Side-chain replacements in a minibinder against a RiboL-PSP-HEPN domain protein

An aspartate stood out on the target, a RiboL-PSP-HEPN domain-containing protein, placing a negative charge beside a helical surface of leucine, valine and methionine. A 90-residue minibinder against this site was altered one replacement at a time, and each variant was compared with the incumbent, the best design up to that point. Nothing was measured in a lab; every structure and outcome came from computational prediction.

Target sequence: MVQTATAATAAPENPTAIFDTAISDAERLLELFDKLSKPDQQANEVLKRAALVMTLTAWETFIESWLRAQVCQKLAALKGSFAGDYIQKKFTDAINRLHNPDATKVRQLSLEFLQFDVTDQWQWNNFDKQMVCTQLNKYQALRGEVVHQGRSSHDPKNPHLVKRDELDKAIRFFRELVKVTVG

Starting binder sequence: MSEKEYEEEIKKAAKKLLKDPVVREIAKEFEKKKGFDFTYFVEIILNKKASPEVKKAVIEIILKRLSRGLRRNFFKFIKLAEKIIKEIEK

In the starting model that aspartate, Asp25, formed salt bridges with binder Lys64 and Arg65. The binder's third and fourth helices covered the nonpolar surface, and the loop between them met target Ala43 and Asn44.

The first trial made Asn47→Ser in that loop, and the modeled complex suggested much looser binding than for the starting design. Asn47 had hydrogen-bonded to the backbone of target Ala43, whereas the serine variant could not be placed reliably on the target. Serine can also donate a hydrogen bond, but it may have been too short to reach.

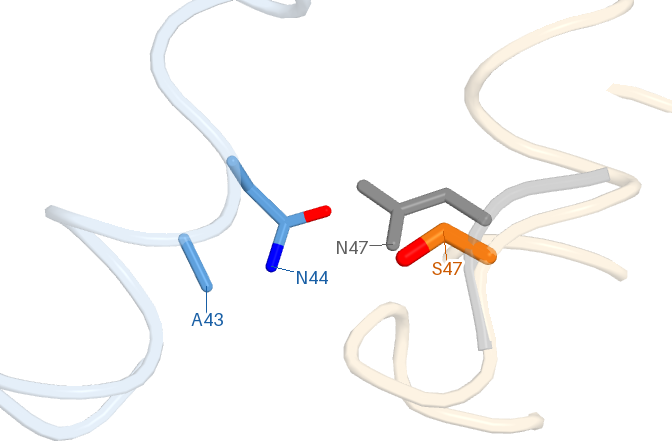
Binder Asn47→Ser near target Ala43 and Asn44, with the old side chain in gray, the new one in orange and target residues in blue. In every panel, a dashed line is a polar contact in that particular model; the text follows the consensus of the predictions, so the two can differ.

The next replacement was Gly35→Lys, and the prediction, in brief, was far worse. Binder Gly35, in the loop before the third helix, had only grazed target Thr57 and Thr61. With lysine, no dependable complex emerged. A long side chain may have lacked room, or the loop may have needed a backbone shape that glycine adopts more easily.

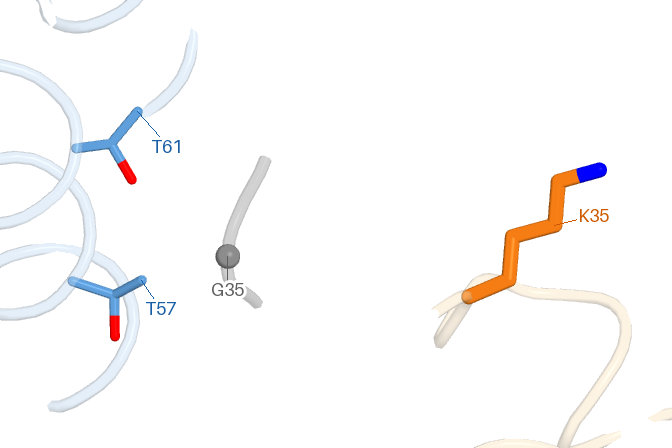
Binder Gly35→Lys, laid onto the earlier design's pose, with target Thr57 and Thr61.

The Ile61→Leu variant was predicted to bind much less strongly than the incumbent. Ile61, on the binder's fourth helix, had rested against target Asp25 and Leu29, and the binding arrangement became uncertain without it. Leucine has the same size but branches farther from the backbone, so shape appeared to matter here beyond hydrophobicity.

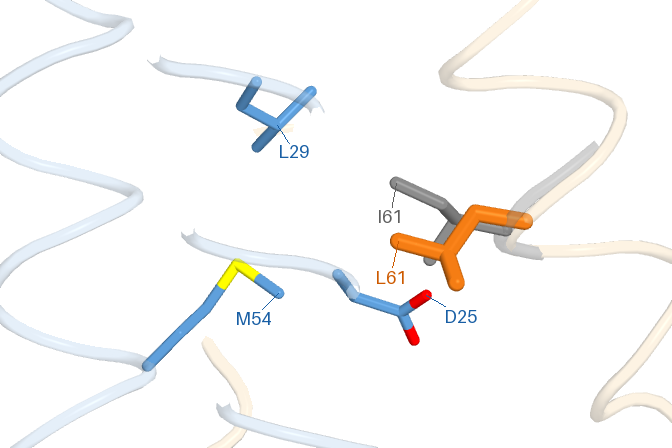
Binder Ile61→Leu, overlaid on the earlier design's pose, with target Asp25, Leu29 and Met54.

With Phe30→Leu, in the binder's second helix, predicted binding came out stronger than for the incumbent. Neither residue made steady contact with the target, so the contacts did not explain the gain, although a change in the binder's own packing was possible. Leu30 was carried forward in the new incumbent.

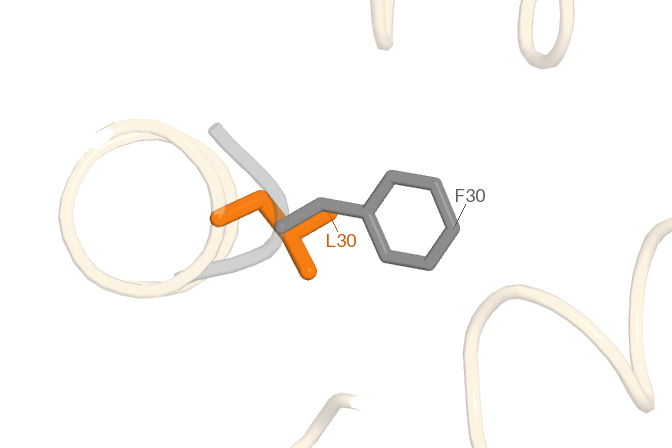
Binder Phe30→Leu, with no target residue close enough to be drawn.

Phe41→Tyr was worth a look because it severely impaired modeled binding. In the incumbent, Phe41 on the third helix lay against target Leu29 and Met54, but the tyrosine variant found no convincing fit. The added hydroxyl may have crowded these nonpolar neighbors or been buried without a hydrogen-bond partner.

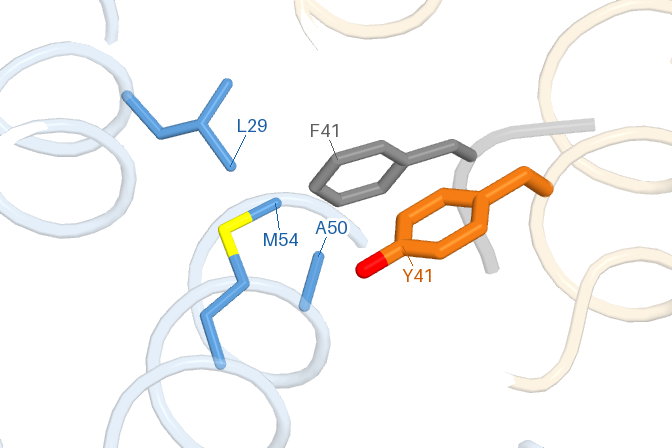
Binder Phe41→Tyr with target Leu29, Ala50 and Met54.

In the Asp37→Asn variant, predicted binding was roughly preserved. Both residues, in the binder loop before the third helix, only brushed target Val53 and Val147, which suggested that the negative charge contributed little at this stage. Binder Phe41 gained packing against target Ala50 without a clear benefit, and the incumbent kept Asp37.

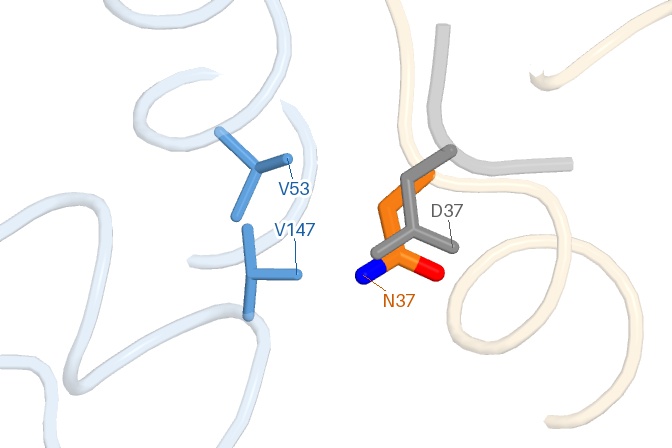
Binder Asp37→Asn with target Val53 and Val147.

For Lys49→Glu, the model pointed to far looser binding. Lys49, in the loop between the binder's third and fourth helices, had leaned on target Ala43 and used its backbone to hydrogen-bond with target Asn44. The variant had no trustworthy placement. Glutamate offers the same backbone groups, so its side chain, perhaps through the reversed charge, was the likelier cause.

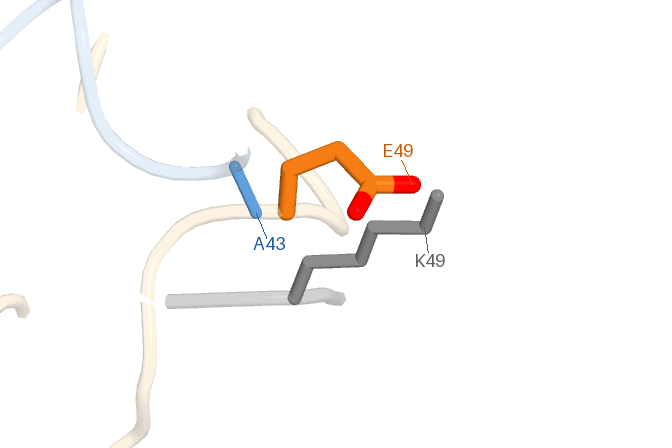
Binder Lys49→Glu beside target Ala43.

The computed verdict on Ala50→Tyr, in the same binder loop, was much worse. Alanine had made only glancing contact with target Asn44, and the tyrosine variant did not settle into a credible complex. Light contact did not necessarily mean spare room, and the large ring may have displaced the loop.

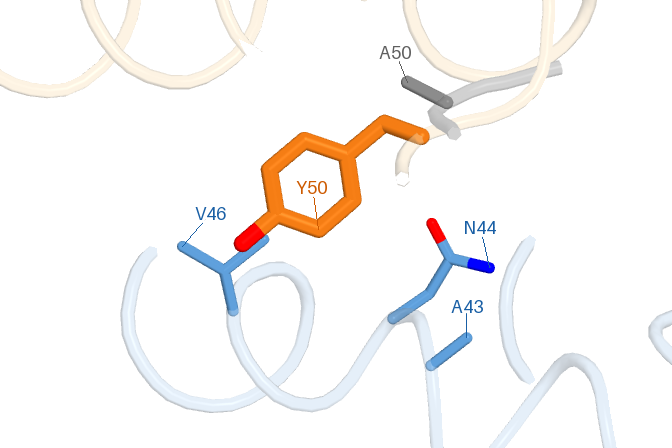
Binder Ala50→Tyr with target Ala43, Asn44 and Val46.

When Glu60→Leu was assessed, the variant was predicted to bind far less strongly than the incumbent. Glu60, on the binder's fourth helix, had formed a salt bridge with target Arg28. Leucine cannot pair with that positive charge, which plausibly explained why the binder's position on the target became unreliable.

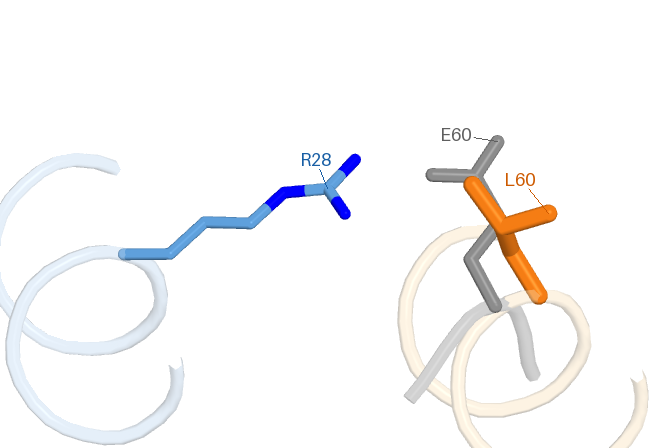
Binder Glu60→Leu, laid onto the earlier design's pose, with target Arg28.

With Val54→Ile, also on the fourth helix, modeled binding came out far stronger. Valine had packed against target Leu47, while isoleucine kept that contact and reached target Leu32 and Leu36 too. Its extra carbon probably filled a gap among the leucines. Elsewhere, binder Tyr40 gained contact with target Val146, and binder Asn47 regained the hydrogen bond to target Ala43 seen in the starting design. Ile54 joined Leu30 in the incumbent.

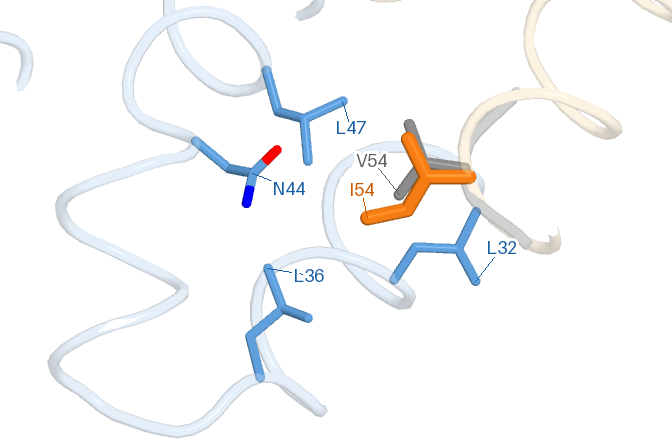
Binder Val54→Ile with target Leu32, Leu36, Asn44 and Leu47.

Arg65→Tyr deserved a look because it impaired predicted binding. Arg65, on the binder's fourth helix, had formed a salt bridge with target Asp25, whereas tyrosine merely skimmed that residue and target Ala22. The ring apparently offered too little packing to make up for the lost charge pair.

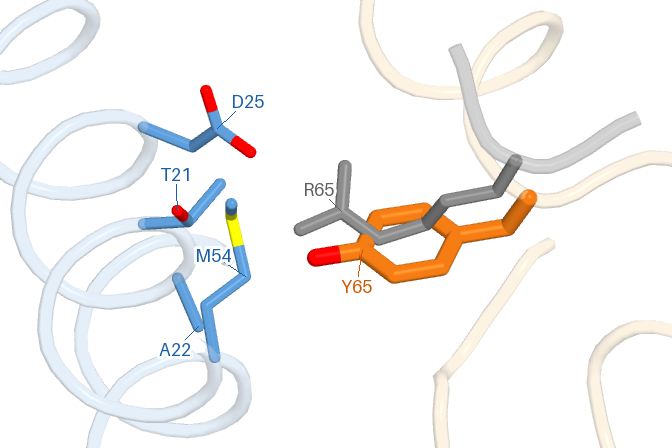
Binder Arg65→Tyr with target Thr21, Ala22, Asp25 and Met54.

In the Ile44→Arg variant, computed binding was greatly diminished. Ile44, on the binder's third helix, had sat against target Val46 and Leu47, and arginine left the complex poorly defined. Forcing a long, charged side chain onto that nonpolar patch was probably costly.

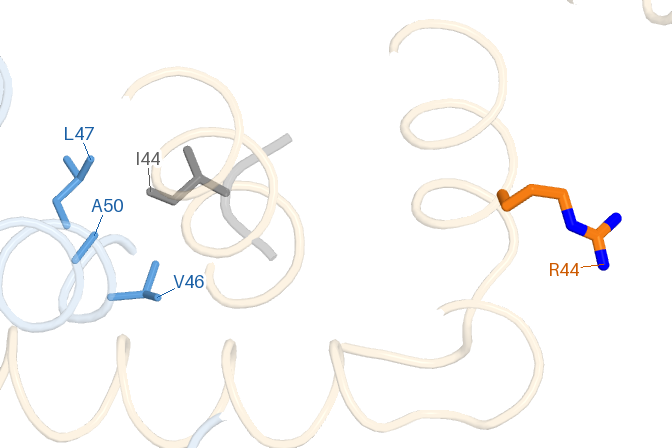
Binder Ile44→Arg, overlaid on the earlier design's pose, with target Val46, Leu47 and Ala50.

The modeled complex suggested that Tyr40→Leu left binding about unchanged. From the binder's third helix, Tyr40 had touched target Val46, Arg49, Ala50, Val53, Val146 and Gly150, and had hydrogen-bonded to the backbones of Val146 and Gly150. Leucine retained only the packing against Val46, Arg49 and Val53, so that shared portion may have been what counted. The incumbent kept Tyr40.

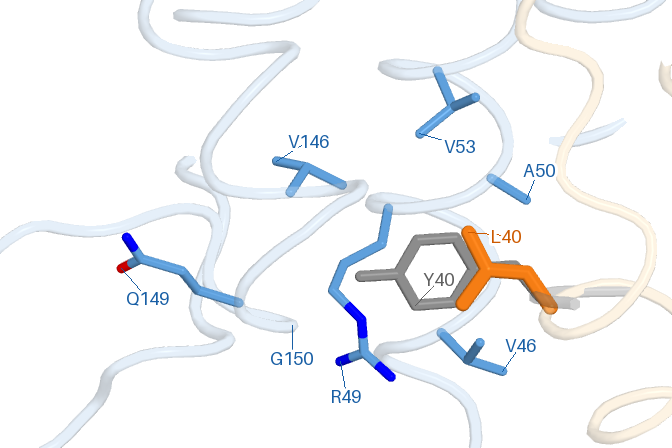
Binder Tyr40→Leu with target Val46, Arg49, Ala50, Val53, Val146, Gln149 and Gly150.

Summed up in a word, the prediction for Glu3→Lys was neutral. Glu3, on the binder's first helix, had no lasting target contact, and lysine just reached target Gln42. Binder Lys11 also came near the like-charged target Arg49. Neither change seemed to carry much weight, and the replacement was not kept.

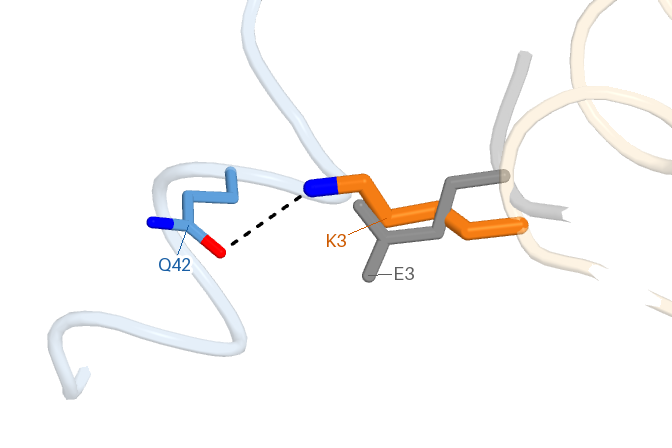
Binder Glu3→Lys near target Gln42.

The Lys49→Pro variant was expected to bind far less strongly than the incumbent. Binder Lys49 had packed against target Ala43 and made a backbone hydrogen bond to target Asn44, but with proline the model could not position the binder with any certainty. Proline has no backbone amide hydrogen to donate and restricts how a chain can bend, so it may have broken that bond, distorted the loop, or both.

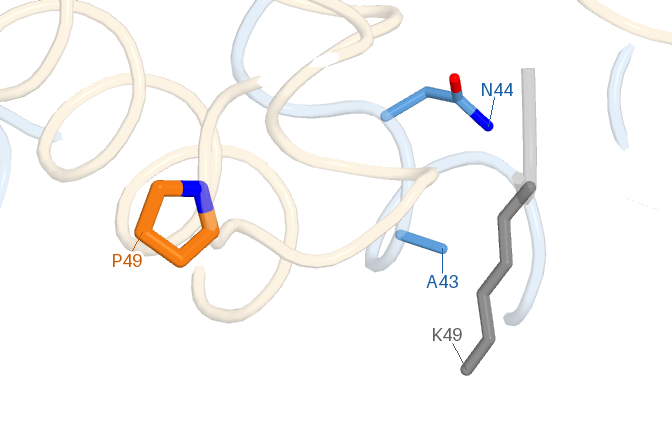
Binder Lys49→Pro, laid onto the earlier design's pose, with target Ala43 and Asn44.

With Lys4→Arg, predicted binding came out about equal to that of the incumbent. Lys4, on the binder's first helix, had not engaged the target steadily, while arginine lay against target Pro156 in a loop. Binder Lys11 again approached target Arg49. The new packing may have been too peripheral to help, and Lys4 stayed.

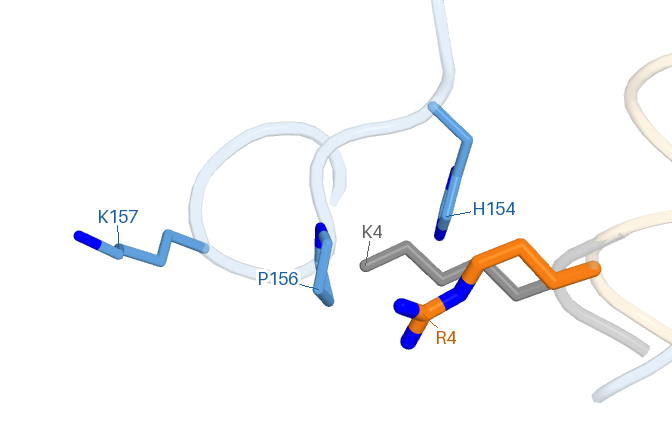
Binder Lys4→Arg with target His154, Pro156 and Lys157.

Lys4→Trp was worth a look because it did not appreciably move modeled binding. Like lysine, tryptophan found no stable partner on the target, and binder Tyr40 lost its packing against target Val146 at no evident cost. With lysine, arginine and tryptophan all faring alike, this position appeared to lie outside the part of the interface that mattered. The incumbent again kept Lys4.

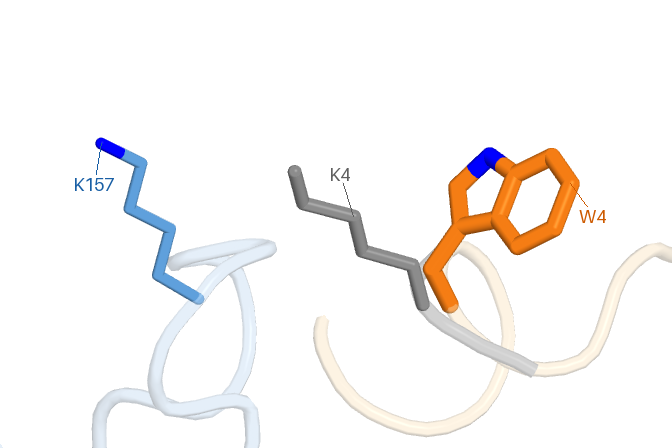
Binder Lys4→Trp near target Lys157.

In the Lys49→Ala variant, computed binding was diminished. Alanine preserved the binder's backbone hydrogen bond to target Asn44 but gave up the packing against target Ala43. The lysine side chain therefore seemed to contribute in its own right. Glutamate and proline had caused larger losses here, which suggested that each brought a further problem beyond the removal of lysine.

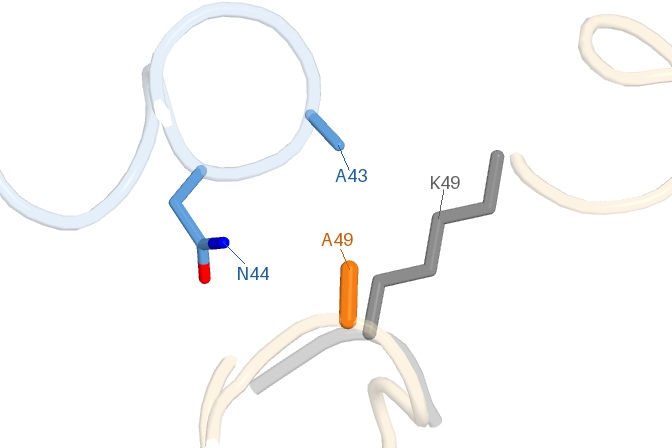
Binder Lys49→Ala with target Ala43 and Asn44.

The best design overall carried Phe30→Leu and Val54→Ile. It was predicted to bind far better than the starting design, and its interface was modeled with confidence.

Final binder sequence: MSEKEYEEEIKKAAKKLLKDPVVREIAKELEKKKGFDFTYFVEIILNKKASPEIKKAVIEIILKRLSRGLRRNFFKFIKLAEKIIKEIEK

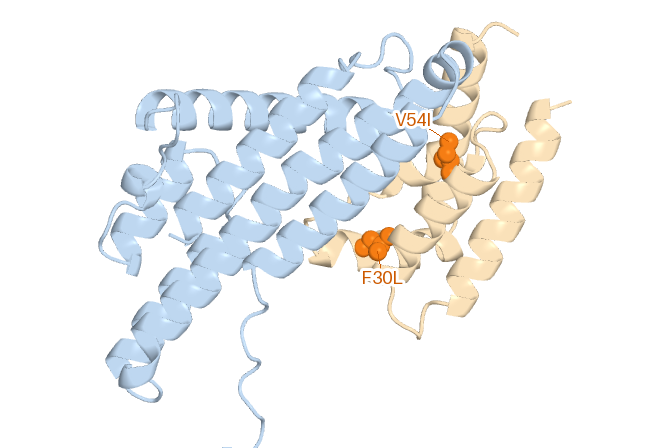
The whole final complex, with the target in pale blue, the binder in pale orange and the side chains from Phe30→Leu and Val54→Ile as orange spheres.

Taken together, the predictions favored a binder that covered the target's nonpolar surface with closely fitted hydrophobic side chains. Binder Ile54 sat among target Leu32, Leu36 and Leu47, binder Ile44 on target Val46 and Leu47, binder Phe41 on target Met54, and binder Ile61 on target Asp25 and Leu29. Small differences counted here: isoleucine did far better than valine at binder position 54 and than leucine at 61, and phenylalanine did far better than tyrosine at 41. Binder position 40 was more forgiving and accepted either tyrosine or leucine. Leucine was also favored over phenylalanine at binder position 30, for reasons the contacts did not reveal.

Around that core, the predictions favored complementary charges, with an acidic residue at binder position 60 facing target Arg28 and a basic one at binder position 65 facing target Asp25. Binder Lys64 also paired with that aspartate, and the final model showed salt bridges from binder Lys34, Asp37 and Glu53 to target Glu64, Arg151 and Lys35, respectively, although no trial established what those pairs were worth. At target Ala43 and Asn44, the favored binder loop kept asparagine at 47, lysine at 49 with its backbone free to hydrogen-bond, and a small alanine at 50.

The predictions argued against putting a charge at binder position 44, trading the salt bridges at 60 or 65 for uncharged side chains, shortening Asn47, or replacing Lys49 with glutamate, proline or alanine. They also argued against bulk at binder Gly35 and Ala50, however lightly those residues touched the target. Replacements at binder positions 3 and 4 made little difference, and the largest predicted gain came from a slightly fuller fit against the target's leucines.